# Mutating a minibinder against a ClbS/DfsB family protein

The site on this target, a ClbS/DfsB family four-helix bundle protein from a Chloroflexota bacterium, poses a mixed chemical problem. Broad tryptophan rings lie among glycine- and proline-rich loops, with arginines nearby, so a binder must cover nonpolar surface while accommodating positive charges and backbone polar groups. All structures and binding effects here are computed, not measured, and may be mistaken.

Target sequence: MDERRMTSQEVSEAVTRERGRLMGAIRALGDRASTVRVTDEGWTAKDVLAHCIHWVGQIAWGMGARMEQPAWVAGVEGRPSADDWNARVVEHYRLASLEQVIKDFDRAADALAQETRARSDEQINATDAIPWGGNRPLWQQIGAETFDHWPEHTAAIEQAAARDR

Starting binder: MTGEEAFEELKKKVFKFLKEEEGDSPGAKYALFNAYFELAEREEYDPEEAEKIIEKMADRIVAFLKRRER

A model of the two together, with the target as the first chain:
């Protein structure tokens, strides 16, 4: 029958809810966020948050947000993989404080939230909203980088915090 | 047609309209990276379907980049 739809309000609420859970997990670690290993590759919780800046920012930018291109995009050559992009952003923030990473994540997430709130229900379900999108409704593309992506990170950070005690 | 071949065709179409000395702008690279990621997920495309996807995506990317440059 009809494909699943979401209202703009439902999308905004899901993004806000999962953002709160992710940032709650980060804040619970405090200073340990820069040292506690979360992934098998050895990323810290700070690194996990940093890579989210890239992916959230790209969706916001694709939706039309007025944002400067990220520093790690400059000078890129060839066809970097998703892993290459993740490595670039994590390296960009290697020496940055957790506070700086949170600030930049908040800026990207705020931009996305503003663009999301600006959309009608029809617009949030449109399949041509992102120039490089593959016929997926906009809500699904937003979700892929937020409420369908962050929960795994939140859980991993919480599990790592428990292990680290 | 492979996802790699589809992406090369996409790139050709996009750069055709961006040959106004814009060869490696950060915005164009960013948009094309995302397009590559989207296209390369599939190992094989039906050639007729691929042509339609590539043309629509190229048109959208060009229009988006020109709006951002004004």
């Amino acid at each position: 029958m009809d494909e699943r739809r979401m209202t703009s309000q439902e999308v905004s609420e899901a993004v806000t809810r999962e953002r709160g859970r992710l940032m709650g997990a980060i804040r619970a670690l405090g200073d340990r966020a820069s040292t506690v290993r979360v992934t098998d590759e050895g990323w810290t919780a700070k690194d996990v948050l940093a890579h989210c800046i890239h992916w959230v920012g790209q969706i916001a930018w694709g939706m039309g947000a007025r944002m400067e291109q990220p520093a790690w995009v400059a000078g890129v050559e060839g066809r970097p993989s998703a892993d290459d992009w993740n490595a670039r952003v994590v390296e960009h923030y290697r020496l940055a404080s957790l506070e700086q990473v949170i600030k930049d994540f908040d800026r990207a997430a705020d931009a996305l939230a503003q663009e999301t709130r600006a959309r009608s229900d029809e617009q949030i379900n449109a399949t041509d909203a992102i120039p490089w999108g593959g016929n997926r409704p906009l809500w699904q593309q937003i979700g892929a980088e937020t409420f369908d992506h962050w929960p795994e990170h939140t859980a991993a950070i919480e599990q790592a915090a428990a292990r680290d005690r | 047609m492979t996802g790699e071949e589809a992406f090369e065709e996409l790139k050709k179409k996009v750069f055709k309209f961006l040959k106004e000395e814009e060869g490696d702008s950060p915005g164009a690279k960013y948009a094309l990276f995302n397009a590559y990621f989207e296209l390369a997920e599939r190992e094989e495309y039906d050639p007729e379907e691929a042509e339609k996807i590539i043309e629509k995506m190229a048109d959208r990317i060009v229009a988006f980049l020109k709006r951002r440059e004004r």

The 70-residue binder meets the site with three helices. Helix 1 (including positions 4 to 11) faces target Arg79, helix 2 (positions 26 to 38) crosses the tryptophans, and helix 3 (including positions 57 to 68) lies against target Trp61, Pro131 and Trp132. Each trial mutates the incumbent, the best design so far, and is compared with it.

## Trial 1: Pro26 to Leu, Ile61 to Thr

The double mutant is predicted to bind far worse. In the incumbent, binder Pro26 rests against target Gln69 and binder Ile61 against target Pro131. Leucine removes proline's backbone constraint and threonine offers less nonpolar surface. Either could matter, but the model finds no reliable placement for this variant.

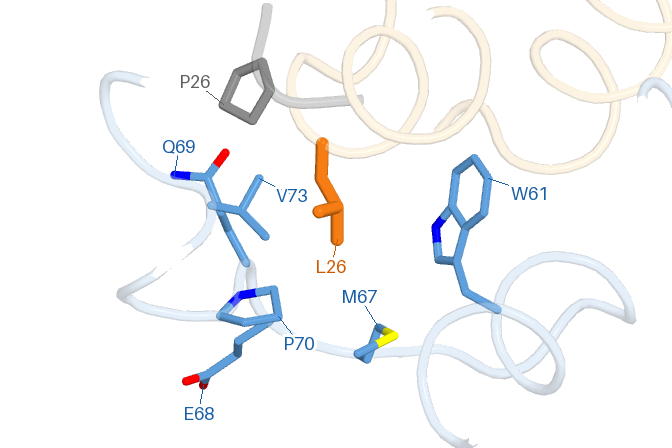
Pro26 to Leu near target Trp61, Gln69 and Pro70, with the old side chain gray, the new one orange and target residues blue. These views use one predicted model apiece and draw its polar contacts as dashes; only those that persist from model to model count as bonds in the text.

## Trial 2: Pro26 to Glu, Lys29 to Arg, Phe33 to Tyr, Tyr36 to Leu

These mutations make binding less likely, by the model. Binder Glu26 only grazes target Gln69, while Leu36 keeps its predecessor's contact with target Arg79. The hydrogen bond to the backbone of target Val76 passes from binder position 29 to Tyr33. Binder Tyr30 loses its bonds to the backbone of target His54 and Gln58, which may contribute to the decline.

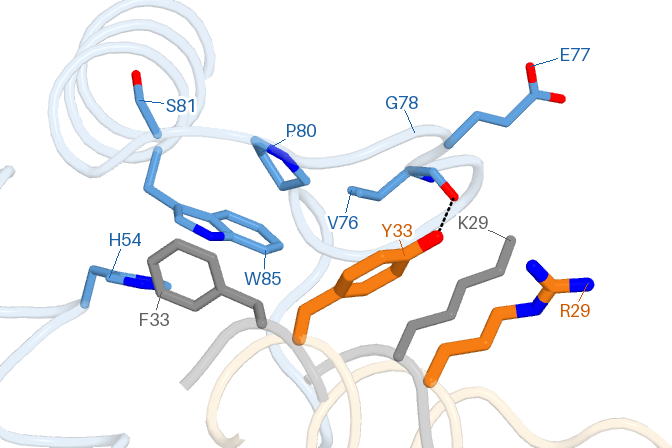
Phe33 to Tyr and Lys29 to Arg near target Val76, Pro80 and Trp85.

## Trial 3: Pro26 to Ile, Phe33 to Tyr, Arg60 to Glu, Phe64 to His

Predicted binding is much worse, and the arrangement of the complex is uncertain. Binder Arg60 lies against target Asp128, where a glutamate could be repelled, and histidine brings polarity to the nonpolar contacts of binder Phe64. Neither effect can be separated from the helix 2 mutations.

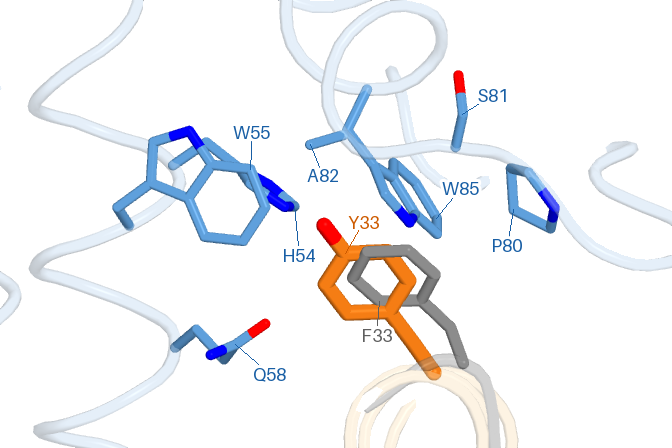
Phe33 to Tyr near target Trp55, Pro80 and Trp85.

## Trial 4: Phe64 to Val

This mutation alone leaves the design far less likely to bind, by the model. The binder's phenyl ring spans target Trp61, Gly62 and Pro131, and with valine no dependable complex emerges. A short, branched side chain probably cannot cover that surface, and it also suits a helix less well.

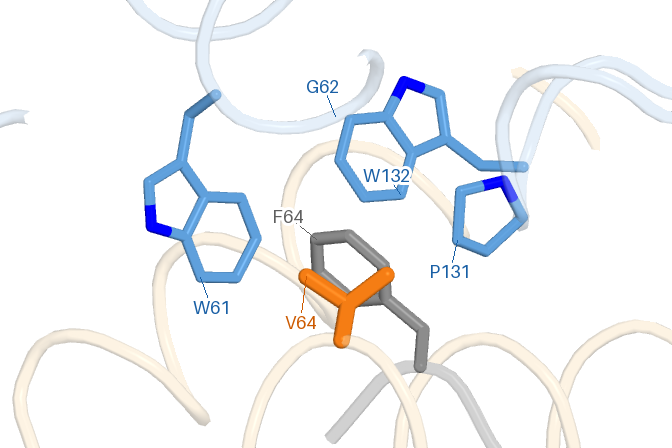
Phe64 to Val near target Trp61, Gly62, Pro131 and Trp132.

## Trial 5: Asn34 to Leu

The leucine variant is predicted to bind better and becomes the incumbent. Binder Asn34 hydrogen-bonds to target Gln58 and touches target Trp132; leucine gives up the bond and packs against both. Nonpolar contact beside the tryptophan appears to be worth more than the polar link. Nearby, binder Tyr30 trades its bonds to the target backbone for one to the His54 side chain, and binder Ala31 reaches target Trp61.

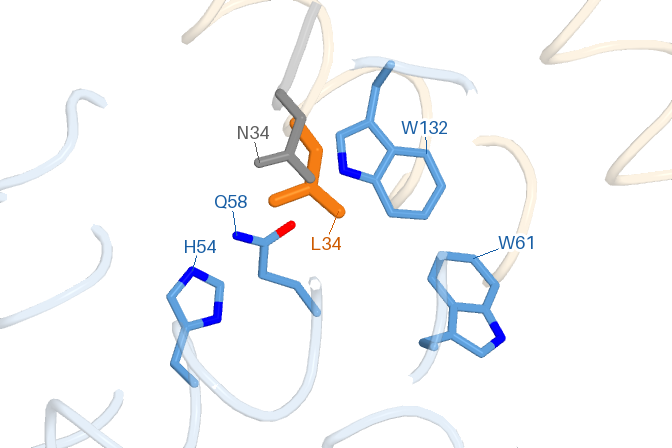
Asn34 to Leu near target Gln58, Trp61 and Trp132.

## Trial 6: Leu34 to Ile, Arg60 to Lys

Although both mutations are conservative, the design is predicted to bind far worse. It has no trustworthy pose to inspect. Isoleucine branches closer to the backbone and may fit poorly between target Gln58 and Trp132. Lysine may fail to reproduce the hydrogen bond from binder Arg60 to the backbone of target Gly133.

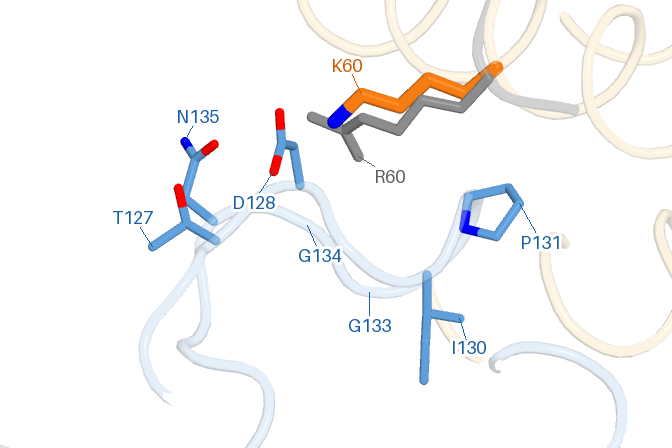
Arg60 to Lys near target Asp128, Pro131 and Gly133.

## Trial 7: Glu8 to Asp, Gly27 to Asp

By the model, this pair is more likely to bind, and both mutations are carried forward. Binder Asp8 preserves the salt bridge to target Arg79. Where glycine hardly reaches the target, binder Asp27 lies against Trp61 and hydrogen-bonds to Gln69. Those added contacts are a plausible source of the gain, though neither mutation is tested alone.

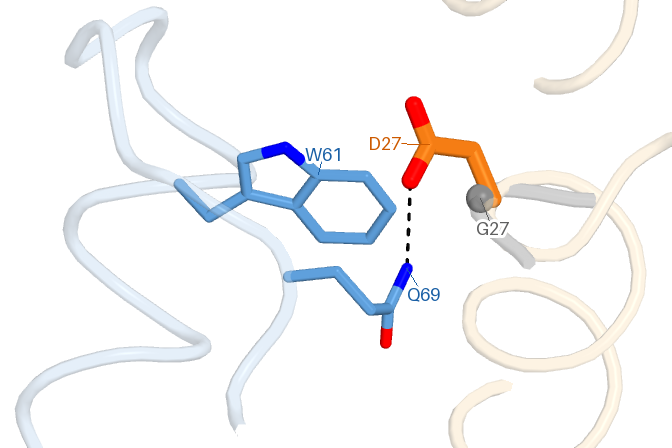
Gly27 to Asp near target Trp61 and Gln69.

## Trial 8: Tyr30 to His, Ala35 to Glu

The prediction is for much worse binding, with no settled placement on the target. Binder Tyr30 bonds to target His54 and fits among Trp61, Pro70, Val73 and Trp85, a space that histidine would fill less completely. Glutamate also adds bulk and charge where binder Ala35 just brushes target Trp132.

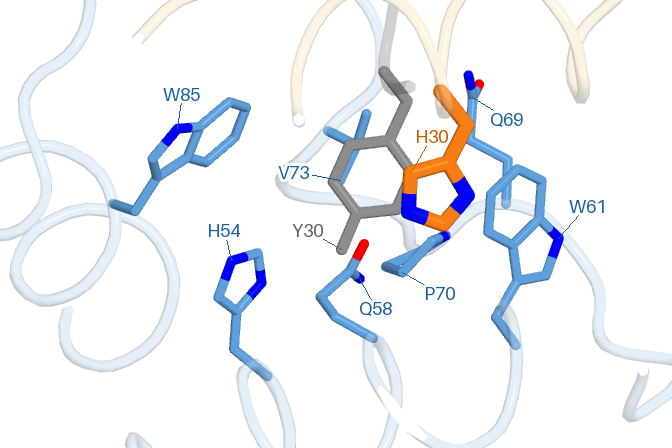
Tyr30 to His near target His54, Trp61, Pro70, Val73 and Trp85.

## Trial 9: Leu34 to Thr

Threonine makes the design less likely to bind, by the model. It retains contact with target Gln58 and Trp132 but no longer reaches Trp61, and binder Tyr30 loses its hold on target Trp85 and its bond to His54. Together with the asparagine comparison, this suggests that position 34 benefits from leucine's nonpolar bulk.

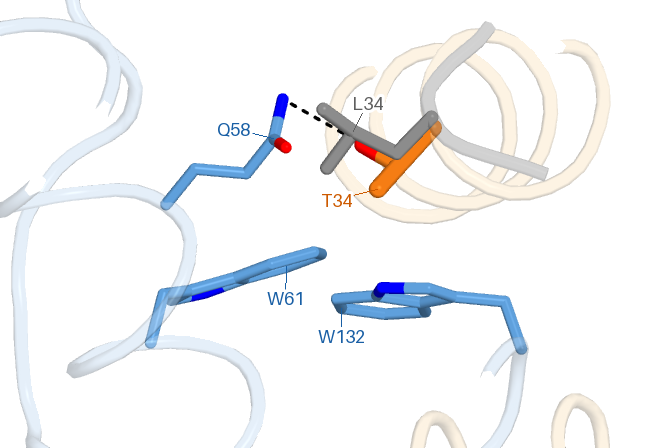
Leu34 to Thr near target Gln58, Trp61 and Trp132.

## Trial 10: Glu4 to Lys, Phe33 to Tyr, Glu38 to Met, Arg60 to Pro

This combination is predicted to bind far worse. Binder Lys4 and Met38 forfeit the salt bridges to target Arg79 and Arg136, respectively, while Tyr33 keeps the contacts of phenylalanine. Binder Pro60 loses contact with target Asp128 and the bond to the Pro131 backbone, and it may distort helix 3.

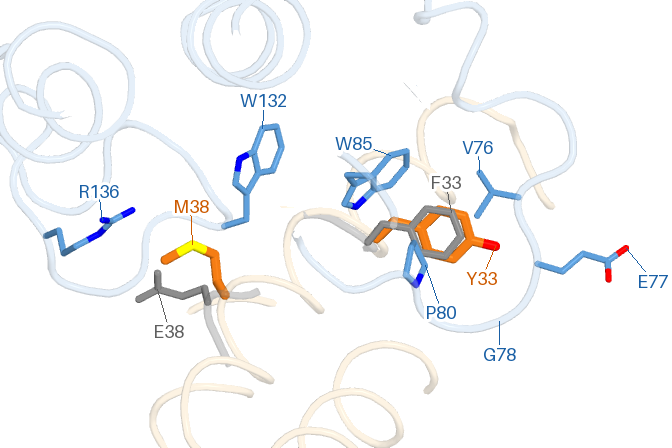
Phe33 to Tyr and Glu38 to Met near target Val76, Pro80, Trp85, Trp132 and Arg136.

## Trial 11: Phe33 to Asn

Predicted binding is about the same, so the incumbent stays. Binder Asn33 still touches target Pro80 and Trp85 but not Val76, and the bond from binder Tyr30 to target His54 disappears. Neither that bond nor a ring at position 33 seems essential.

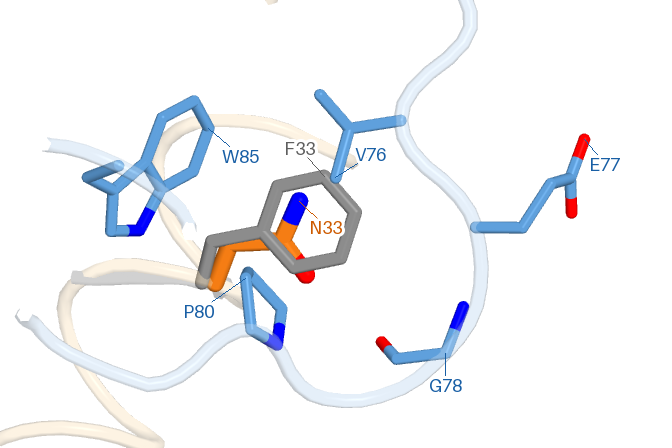
Phe33 to Asn near target Val76, Pro80 and Trp85.

## Trial 12: Phe37 to Tyr, Phe64 to Met

The model rates this pair far less likely to bind. Binder Tyr37 keeps target Ala82 but loses Trp55, Ser81 and Trp85, and binder Tyr30 parts from target His54. Binder Met64 touches the same residues as phenylalanine, though a flexible chain may cover them less well than a flat ring. Either mutation could be responsible.

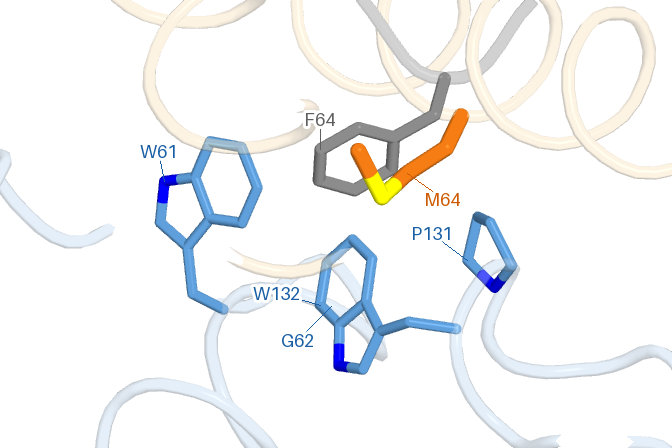
Phe64 to Met near target Trp61, Gly62, Pro131 and Trp132.

## Trial 13: Ala35 to Gln

With glutamine here, the design is predicted to bind much worse. The local contacts do not explain this, since binder Gln35 gains packing against target Trp132 and a hydrogen bond to the Pro131 backbone. However, binder Glu4 and Asp8 lose their salt bridges to target Arg79, so the larger side chain may shift the whole binder.

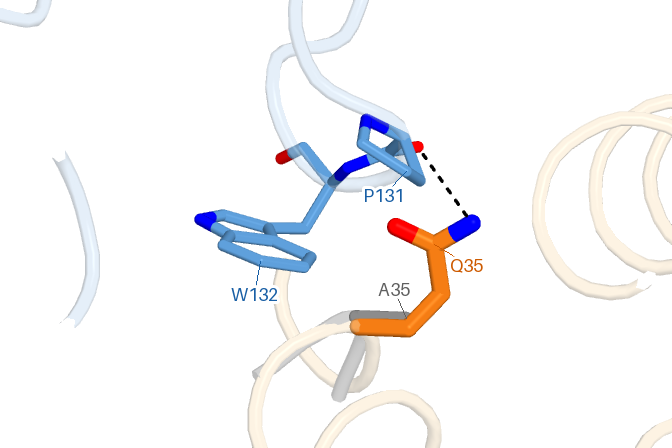
Ala35 to Gln near target Pro131 and Trp132.

## Trial 14: Phe33 to Leu

The leucine variant is about as likely to bind as the incumbent, by the model, and is not adopted. Like phenylalanine, binder Leu33 sits against target Val76, Pro80 and Trp85. The bond from binder Tyr30 to target His54 again lapses at little apparent cost.

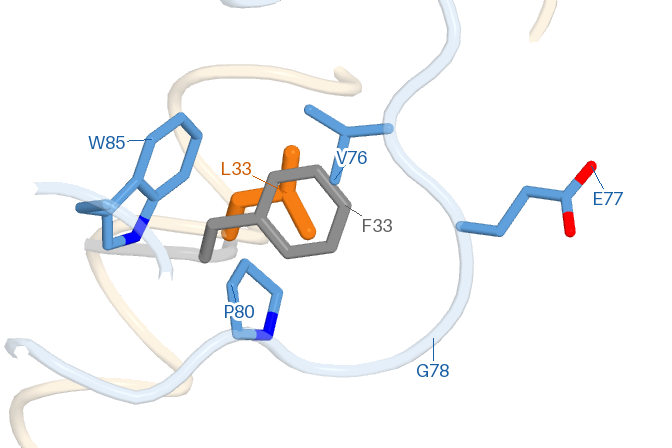
Phe33 to Leu near target Val76, Pro80 and Trp85.

## Trial 15: Pro26 to Val, Ala31 to Gln, Leu34 to Phe, Phe37 to Trp

Binding is predicted to be far worse, and the model cannot place the binder with confidence. Binder positions 31 and 34 already abut target Trp61 and Trp132, and position 37 abuts Trp55 and Trp85. Enlarging them together may overcrowd the face of helix 2.

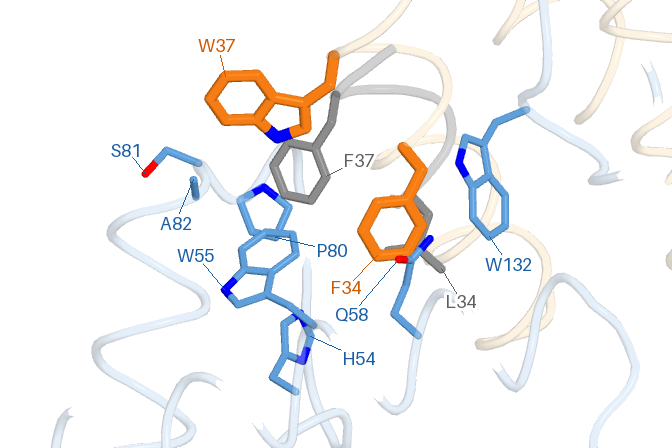
Leu34 to Phe and Phe37 to Trp near target Trp55, Gln58, Ala82 and Trp132.

## Trial 16: Phe7 to Leu, Glu38 to Gln, Met57 to Phe, Phe64 to Tyr

By the model, this variant is much less likely to bind. Binder Leu7 loses contact with target Arg79, and neutral Gln38 gives up the salt bridge to target Arg136. Binder Phe57 stays against target Trp132, whereas Tyr64 leaves it and bonds to the backbone of target Trp61. The losses appear to outweigh that new bond.

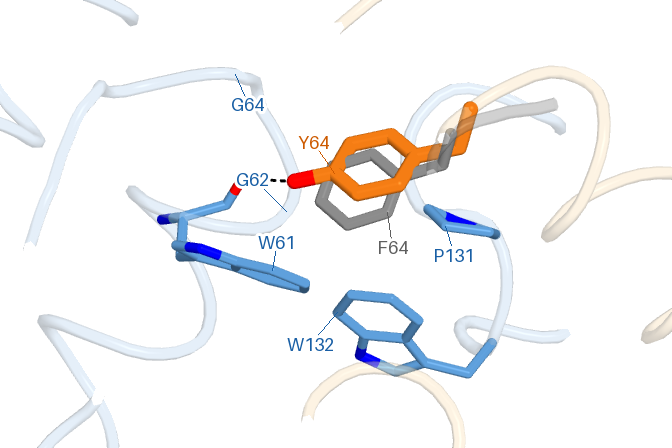
Phe64 to Tyr near target Trp61, Gly62, Pro131 and Trp132.

## Trial 17: Asp27 to Arg, Tyr36 to Arg, Met57 to Ile, Phe64 to Met

These mutations are predicted to bind far worse, yielding no credible complex. Binder Arg36 would put a positive charge beside target Arg79, and Arg27 replaces the aspartate that bonds to target Gln69. Both helix 3 mutations reshape the surface facing target Trp132, so the cause remains unresolved.

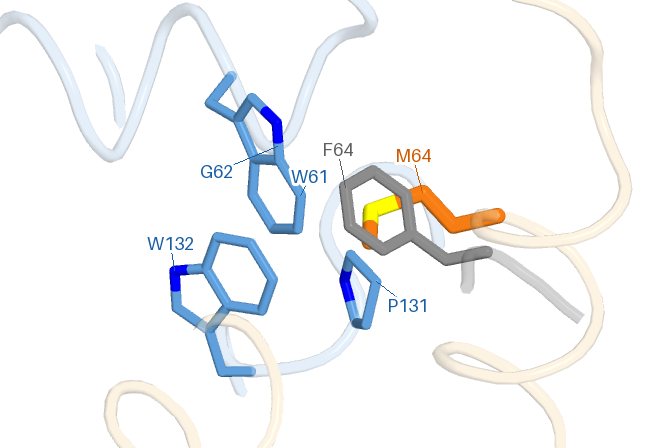
Phe64 to Met near target Trp61, Gly62, Pro131 and Trp132.

## Trial 18: Lys11 to Glu, Glu22 to Asn, Phe37 to Val, Met57 to Arg

The variant is predicted to bind better and replaces the incumbent. Binder Glu11 forms a salt bridge to target Arg79 where lysine has no lasting contact, while loop position 22 stays clear of the target. Binder Val37 keeps target Trp55 and Ala82 but drops Ser81 and Trp85, and Arg57 lies against target Trp132 as methionine does. Binder Ala35 and Ile61 also settle against that tryptophan. Better charge pairing and closer seating may both contribute.

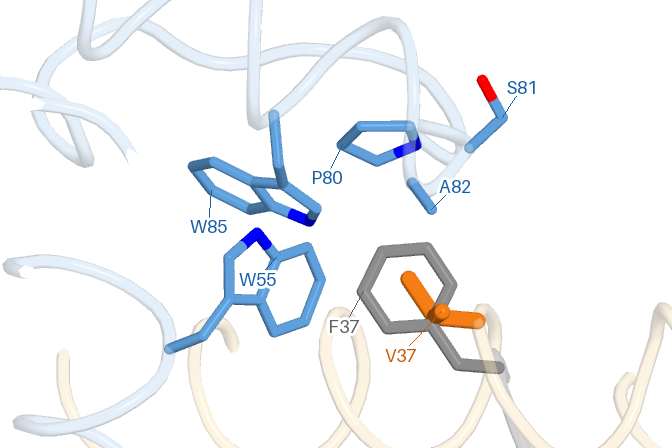
Phe37 to Val near target Trp55, Ala82 and Trp85.

## Trial 19: Tyr36 to Asp

Aspartate leaves the design less likely to bind, by the model. Binder Asp36 makes a salt bridge to target Arg79 but loses tyrosine's contact with Pro80, and binder Asp8 and Glu11 lose their own bridges. The added acid seems to compete with helix 1 for the same arginine.

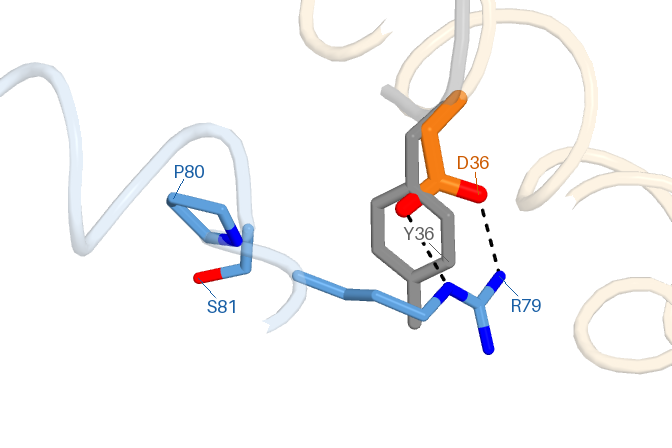
Tyr36 to Asp near target Arg79, Pro80 and Ser81.

## The resulting design

The best design comes from trial 18. It is predicted to bind far better than the start, with a confidently modelled interface. It carries Glu8 to Asp, Lys11 to Glu, Glu22 to Asn, Gly27 to Asp, Asn34 to Leu, Phe37 to Val and Met57 to Arg.

Final binder: MTGEEAFDELEKKVFKFLKEENGDSPDAKYALFLAYVELAEREEYDPEEAEKIIEKRADRIVAFLKRRER

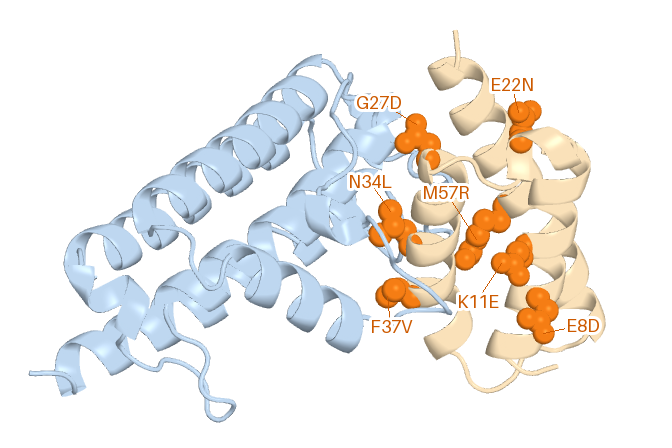
The final complex, with the target pale blue, the binder pale orange and side chains that differ from the start as orange spheres.

## What the target wants from a binder

The predictions favor a closely fitted nonpolar surface against target Trp61 and Trp132. Binder Leu34 and Phe64 span these rings and have the most direct support, while alanines at positions 31 and 35 leave room for a close approach. Binder Tyr30 fills the adjacent space by target His54, though its importance is inferred mainly from contacts. Position 33 is more permissive, accepting Phe, Leu or Asn, and position 37 can be as small as valine.

Around this core, the favored design places acids at binder positions 4, 8 and 11 for target Arg79, and at 38 for target Arg136. Binder Asp27 sits against target Trp61, and Arg60 lies along the loop around target Pro131. Support for these choices comes from combined mutations.

The predictions argue against small polar residues at binder position 34, valine at 64, glutamine at 35 and aspartate in place of Tyr36. An added hydrogen bond or salt bridge is a poor trade when it displaces existing packing or charge pairs.